# Reading nanobody mutations at the interface with a DUF3828 protein

The target was a DUF3828 domain-containing protein from Parashewanella, possibly just one domain of it. The site combined helical residues, some aromatic and some charged, with nearby loops and a bit of strand.

Target sequence: MRWISIFVVFLICACSPDKESTIFNPNNPEYAAYHFLKALYIDQSVTETQKFSGHDLKQLLKHYHIASAVQRHVLNLPLHDVQLEVQEIDIDFFRKMDGEVKIRMKMTGTRNDRPWFDTRLLAVNKENNKWLVTKIIFDQR

Starting nanobody (VHH): EVQLVESGGGLVQAGGSLRLSCVASGITIKNDYMAWYRQPPGNERDWVATITTGSTYYADSVKGRFTVSRDNAKNTLYLQMNSLEPEDTATYYCWDFDNNIWGQGTLVTVSS

The predicted pose of the binder on its target:
């Protein structure tokens, strides 16, 4: 009875398509959000982060040489050992903005040697038919 | 003049192999984020593969069969396509994300 109820069948039934491909396709808005944060927190390169930034945000980032400074002053979230996950893609069908998509990114890692979990809401727009991060939106609380 | 030029397309039997080239001029593609896309006849352009500064990524339909690579000395992006299937028939395009430049495409036809 116990080995029959191993429930392995239920775990295997989750044969949905691999969602990882959505963040590696440059035509998806979440690609820009994911790779912006990956460049900043994992690659720790301000130059690489600029590749995923819209014009105004890129100009702001050019004032920084060190990724940790951008983390503190632009994202207000210094983290180490970071993992990133697309939590939500917010397309407002009733308030259709000019192609703006808001991507909620879950960010986990360590801050001051303690586990830390936070989110950042990134506005992503097409500029010259390329998805780019244009704004960092802070959640209340 | 800045451009990307694809080549290496052609007619191939199912199970065969092709290597596509994307030669860049007027820009240097070293460390650029680049991608391959394909457009099957009468369909939308689909993502195939992405190369970043240190990593490669693939659509599920081509994973294990296709390999993207870059030769910085030749300023050229490659797509090695193995175990080709009729569903791989398409015009293949390269894209430089950093410079936002597309190639003109090269046609691949896979016969059964």
């Amino acid at each position: 009875m116990r080995w029959i109820s191993i429930f392995v069948v239920f775990l295997i039934c989750a044969c949905s398509p691999d969602k990882e491909s959505t963040i590696f396709n440059p035509n998806n808005p979440e690609y820009a959000a994911y790779h912006f944060l990956k460049a900043l927190y994992i690659d720790q390169s301000v130059t690489e982060t600029q590749k995923f930034s819209g014009h105004d945000l890129k100009q702001l980032l050019k004032h920084y040489h060190i990724a940790s400074a951008v983390q503190r002053h632009v994202l207000n979230l210094p983290l180490h050992d970071v993992q990133l996950e697309v939590q939500e893609i917010d397309i407002d069908f009733f308030r259709k903005m000019d192609g703006e998509v808001k991507i909620r990114m879950k960010m986990t890692g360590t801050r001051n040697d303690r586990p830390w979990f936070d989110t950042r809401l990134l506005a992503v727009n097409k500029e010259n038919n390329k998805w780019l991060v244009t704004k960092i939106i802070f959640d209340q609380r | 003049e800045v451009q990307l030029v694809e080549s290496g397309g052609g007619l191939v039997q199912a199970g065969g192999s092709l290597r596509l080239s994307c030669v860049a001029s007027g820009i240097t593609i070293k460390n650029d984020y680049m991608a391959w896309y394909r457009q099957p006849p009468g369909n939308e352009r689909d993502w195939v593969a992405t190369i970043t500064t240190g990593s490669t990524y693939y659509a599920d339909s081509v994973k294990g069969r296709f390999t993207v690579s870059r030769d910085n000395a030749k300023n050229t992006l490659y797509l090695q396509m193995n175990s080709l299937e009729p569903e791989d028939t398409a015009t293949y395009y390269c894209w430089d994300f950093d410079n936002n430049i597309w190639g003109q495409g090269t046609l691949v036809t896979v016969s059964s």

All structures and outcomes here were computed, and none came from an experiment. Numbering runs sequentially along each chain, without an antibody scheme. Each mutant was built on and compared with the template, meaning the best design up to that point.

## 1. Y33W+F97Q

These mutations enlarged an aromatic ring in CDR1 and swapped another for an amide in CDR3. The starting nanobody had no reliable pose, so neither old residue had known contacts.

The mutant ranked far better and became the template. Binder W33 packed against target Y31, H35 and F52 and hydrogen-bonded to target E48. Binder Q97 lay against target Y31, hydrogen-bonded to it, and made a backbone hydrogen bond to target K130. Both seemed suited to a surface mixing rings with polar groups, although the credit could not yet be divided.

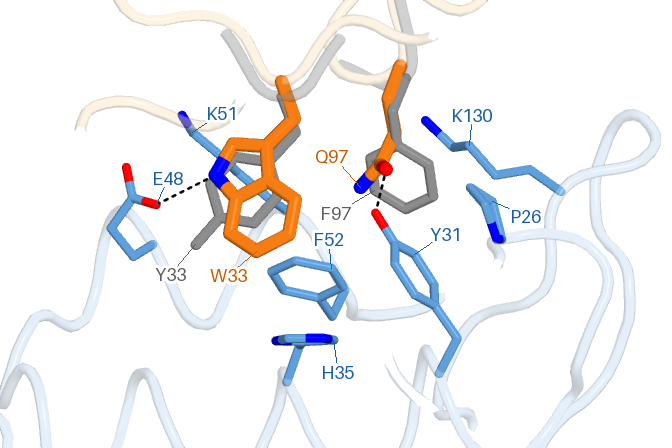
Y33W+F97Q near target Y31, H35, E48, F52 and K130, with old side chains in gray, new ones in orange and target residues in blue. These views use one predicted model apiece and draw its polar contacts as dashes; some don't hold up in repeat predictions, and the text doesn't count them.

## 2. Y57L+Q97L

In CDR2, binder Y57 had rested on target F24, while Q97 had engaged target Y31 and K130.

The double leucine mutant was expected to be a far weaker binder, and no dependable pose emerged. Leucine is close to glutamine in size but has no side-chain hydrogen bonding, so losing the bond to target Y31 was one plausible cause.

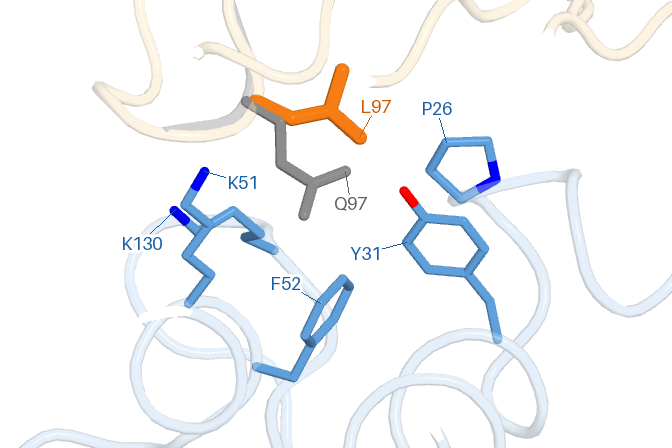
Q97L overlaid on the template's pose, near target Y31, F52 and K130.

## 3. N31R+Y57H

Binder N31, in CDR1, had made a backbone hydrogen bond to target K51, and Y57 had packed on target F24.

This pair was predicted to improve binding and was carried forward. Binder R31 kept the backbone bond. H57 still touched target F24 and added packing and a hydrogen bond with target E20, while framework W47 gained contact with target S21. The new polar contact may have helped, but neither mutation was tested alone.

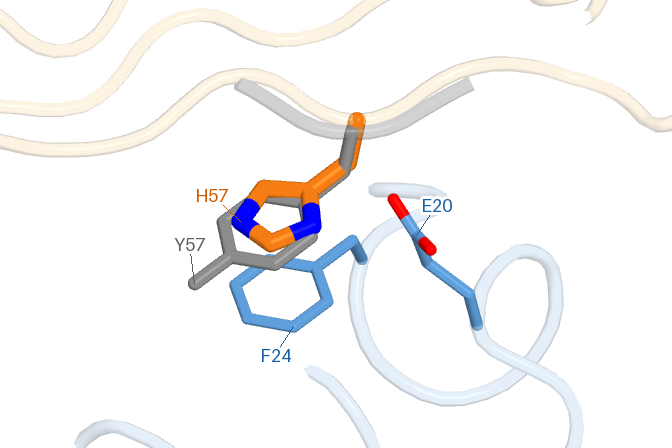
Y57H beside target E20 and F24.

## 4. T50F+Q97L

Binder T50, in CDR2, had hydrogen-bonded to the backbone of target F24, and Q97 to the side of the site holding Y31 and K130.

The result ranked far worse, with no trustworthy pose. Both replacements removed a side-chain hydrogen-bonding group, and phenylalanine also added considerable bulk. Since Q97L was present again, T50F could not be judged separately.

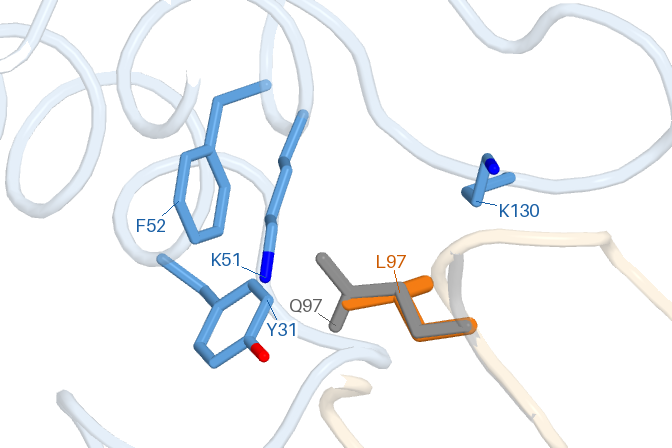
Q97L superimposed on the template's pose, with target Y31, K51, F52 and K130.

## 5. Q97L+N100W

Both mutations fell in CDR3. Alongside Q97's contacts with target Y31 and K130, binder N100 had hydrogen-bonded to the backbone of target N128 and packed on K130.

They were predicted to weaken binding sharply, and the model could not place the nanobody with confidence. Q97L had now accompanied large losses with different partners, which pointed to the glutamine, though tryptophan may also have fitted poorly in asparagine's place.

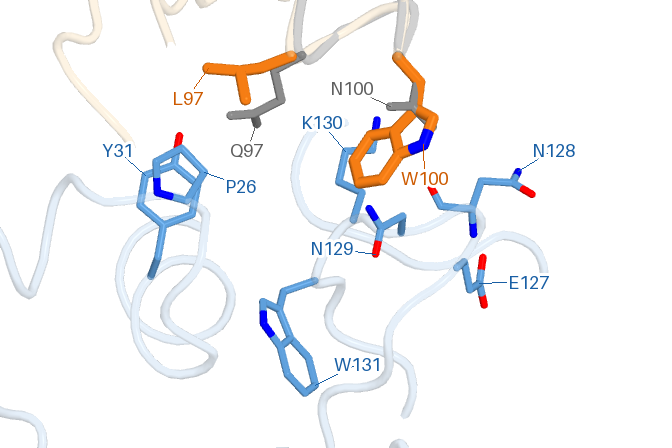
Q97L+N100W laid onto the template's pose, near target Y31, N128 and K130.

## 6. W33F+N100D

Binder W33 had covered target Y31, H35, K51 and F52 and hydrogen-bonded to E48. N100 had contacted target N128 and K130.

This mutant ranked far worse. Binder F33 packed only on target H35 and F52, D100 hardly reached target N128 or K130, and binder R31 lost its bond to target K51. Aspartate matches asparagine's shape but lacks its hydrogen-bond donor, which may explain the lost link to the target backbone. The smaller ring's share of the loss was unclear.

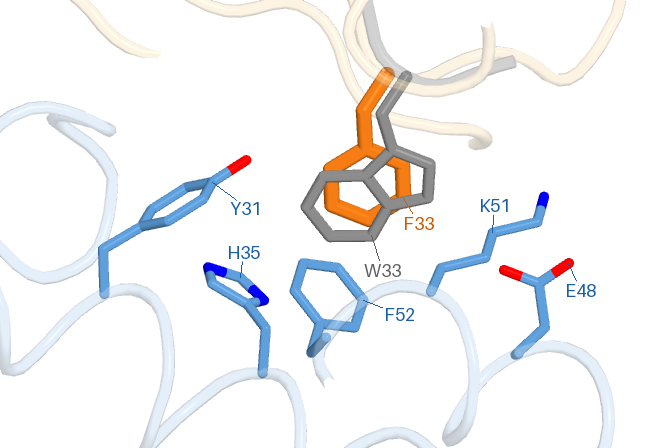
W33F among target Y31, H35, E48, K51 and F52.

## 7. W95F+N100I

Binder W95, in CDR3, had packed against target P26 and K130, and N100 had contacted the same lysine and the backbone of target N128.

The pair was expected to hurt badly and left the pose uncertain. A smaller ring may have covered the proline and the lysine's hydrocarbon stem less well, and isoleucine could not replace the amide's hydrogen bond.

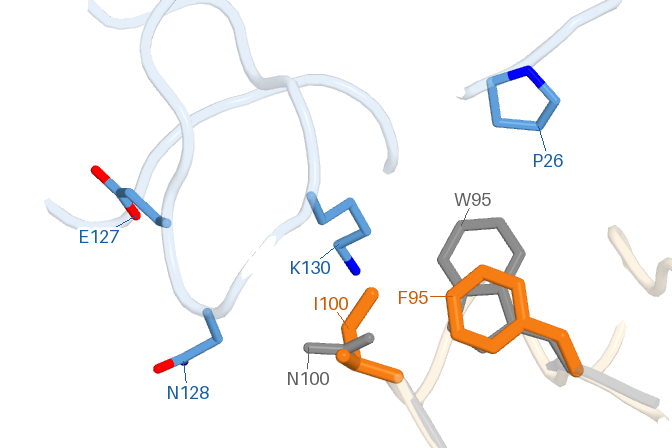
W95F+N100I overlaid on the template's pose, near target P26, N128 and K130.

## 8. A59P+Q97R

Binder A59, in CDR2, had no persistent contact with the target, whereas Q97 had engaged target Y31 and K130.

Binding was predicted to be severely impaired, and no reliable pose remained. Arginine would have brought a longer, positive side chain near target K51 and K130. Proline could also have strained the binder's backbone without touching the target.

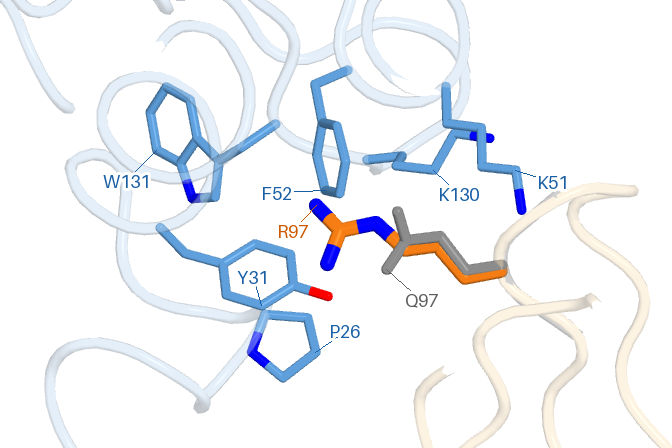
Q97R placed on the template's pose, near target Y31, K51 and K130.

## 9. R31Y+Q97E

Binder R31 had made a backbone hydrogen bond to target K51, and Q97 had bonded to target Y31 and K130.

The mutant ranked far worse and had no convincing pose. Glutamate keeps glutamine's shape, and its charge might have seemed a match for the nearby target lysines. The available contacts did not explain the loss or show which mutation caused it.

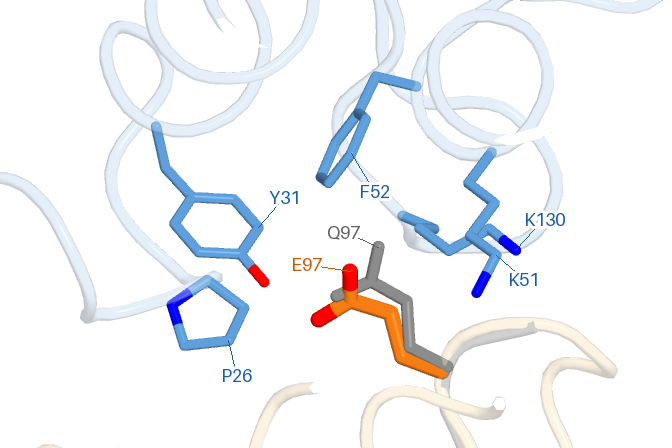
Q97E laid onto the template's pose, with target Y31, K51 and K130.

## 10. Y58N+N100L

Binder Y58, in CDR2, had only grazed target E20 and S21. N100 had contacted target K130 and the backbone of N128.

A far weaker binder was expected from this combination. Binder N58 made no steady contact, while L100 packed on target L132 and bonded to target N128 through its own backbone. Framework Y37 gained contacts with target P26 and K130, but hydrogen bonds from binder W33 to target E48 and from binder Q97 to target K130 disappeared. The nanobody had apparently shifted, and the new contacts did not make up for it.

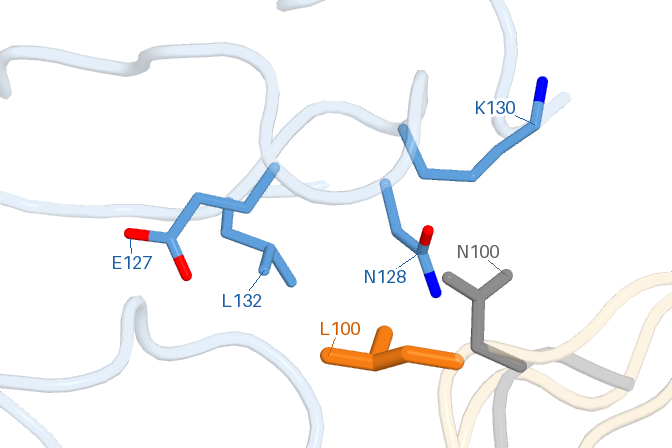
N100L near target E127, N128, K130 and L132.

## 11. T52D+D98N

Binder T52, in CDR2, had packed on target F24. D98, in CDR3, had lain against target K51 and formed a salt bridge with it.

Together they were predicted to weaken binding greatly, with no dependable pose. Asparagine gave up the charge needed for the salt bridge, and aspartate put a charge beside a hydrophobic ring. Either could have been costly.

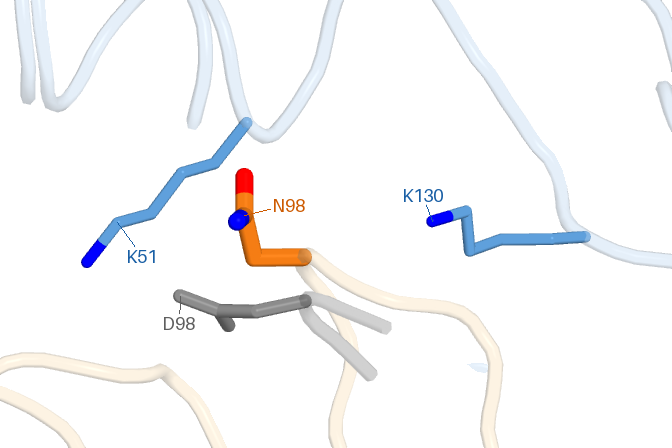
D98N with target K51 and K130.

## 12. R31N+W33R

Binder R31 had bonded through its backbone to target K51, and W33 had spanned target Y31, H35, E48, K51 and F52.

This CDR1 mutant ranked far worse, and its placement was unresolved. Asparagine at binder position 31 had supported a pose in mutant 1, so suspicion fell mainly on replacing a broad ring with flexible, charged arginine.

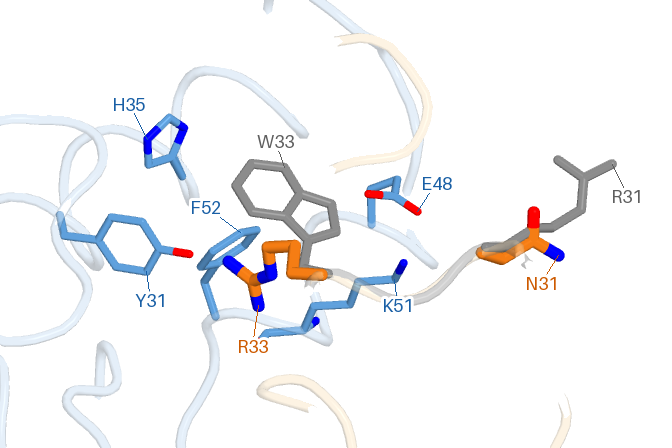
R31N+W33R superimposed on the template's pose, near target Y31, H35, E48, K51 and F52.

## 13. T53D+D98K

Binder T53, in CDR2, had lightly brushed target E48 and K51, while D98 had formed the salt bridge with K51.

These mutations were expected to hurt severely and gave no reliable pose. Each could have brought like charges together: binder K98 with target K51, and binder D53 with target E48.

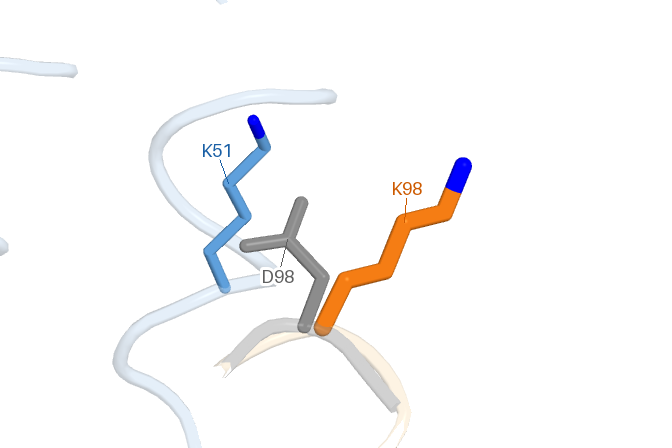
D98K overlaid on the template's pose beside target K51.

## 14. W33Y+H57G

Binder W33 had packed on target Y31, H35, K51 and F52 and bonded to E48. H57 had touched target F24 and E20, hydrogen-bonding to the latter.

The mutant was predicted to strengthen binding and became the template. Binder Y33 packed only on target H35 and F52, G57 scarcely touched target F24, and binder S55 now packed on that ring. These contacts did not readily explain the gain, though glycine may have let CDR2 settle differently.

Restoring the original tyrosine showed that W33 was dispensable, pointing to F97Q as the key change in mutant 1. Y33 also had the same packing partners as F33, suggesting that N100D drove much of the loss in mutant 6.

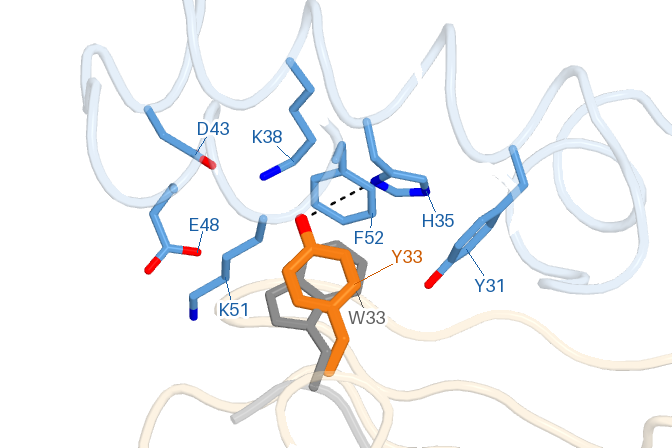
W33Y near target Y31, H35, E48, K51 and F52.

## 15. Y33M+S55A

Binder Y33 had packed on target H35 and F52, and S55 on target F24.

This one ranked worse, though not drastically. Binder M33 touched target Y31 as well as H35 and F52, and A55 stayed on target F24. With the packing partners retained, the cause was uncertain. A rigid ring may have suited the aromatic patch better, or the serine hydroxyl may have supported CDR2.

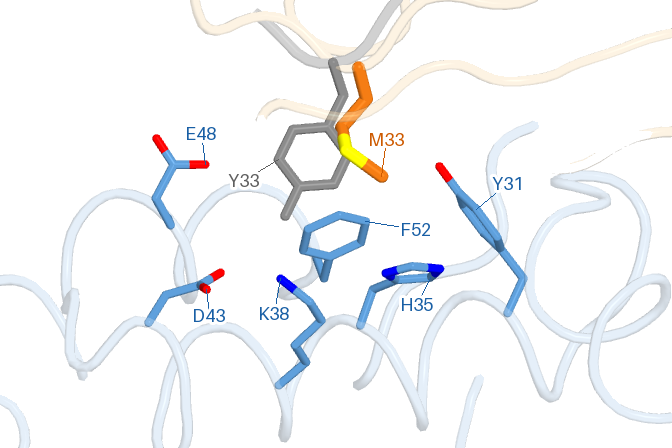
Y33M beside target Y31, H35 and F52.

## 16. Y33R+Q97E

Binder Y33 had rested on target H35 and F52, and Q97 had contacted target Y31 and K130.

The pair was predicted to impair binding substantially. Binder R33 formed a salt bridge with target E48 and touched F52 but lost H35. E97 kept its contacts with target Y31 but lost the bond to K130. Bonds from binder R31 to target K51 and from binder N100 to target N128 also vanished, so the new salt bridge apparently could not offset a wider loosening.

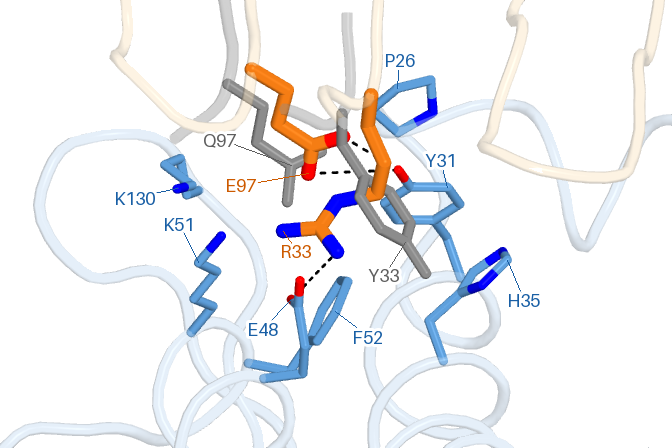
Y33R+Q97E near target Y31, H35, E48, F52 and K130.

## What this target wants from a binder

Mutant 14 was the best overall and ranked far better than the start, differing from it by N31R+Y57G+F97Q.

Final nanobody: EVQLVESGGGLVQAGGSLRLSCVASGITIKRDYMAWYRQPPGNERDWVATITTGSTGYADSVKGRFTVSRDNAKNTLYLQMNSLEPEDTATYYCWDQDNNIWGQGTLVTVSS

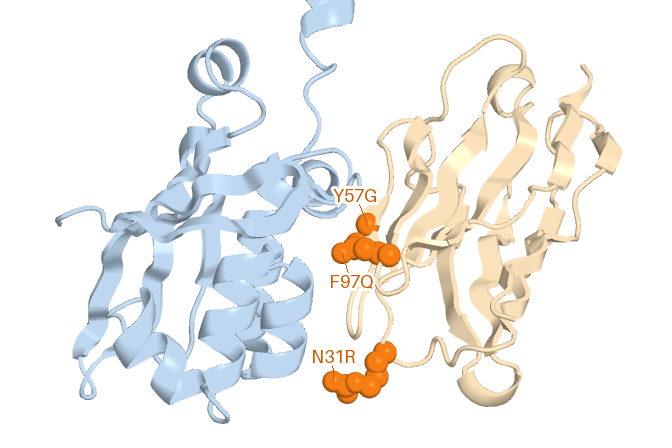
The final complex, with the target in pale blue, the binder in pale orange and side chains that differ from the start as orange spheres.

The predictions favored a polar CDR3: Q97 against target Y31 and K130, acidic D98 paired with target K51, and N100 bonded to the backbone of target N128. Beside them, the large ring of binder W95 covered target P26 and K130. Every mutant that replaced one of these ranked far worse, although each carried a second mutation. The evidence was broadest for the neutral amides at 97 and 100.

In CDR1, the models favored an aromatic residue at 33, tyrosine or tryptophan, against target H35 and F52. Binder R31 bonded to target K51 and, in the final model, formed a salt bridge with target E48. In CDR2, small T50, T52 and S55 gathered around target F24, while position 57 needed no side chain.

The framework also took part, though it was never varied. Binder W47 packed on target S21, F24, N25 and P26, and Y37 bonded to target N27. Binder K63 paired with target D18, with the like charge of binder D60 close by.

The predictions argued against hydrophobic or charged replacements for the CDR3 amides, removing or reversing the charge at binder position 98, and arginine at 33. They also showed that a newly gained contact was a poor guide when existing hydrogen bonds were lost with it.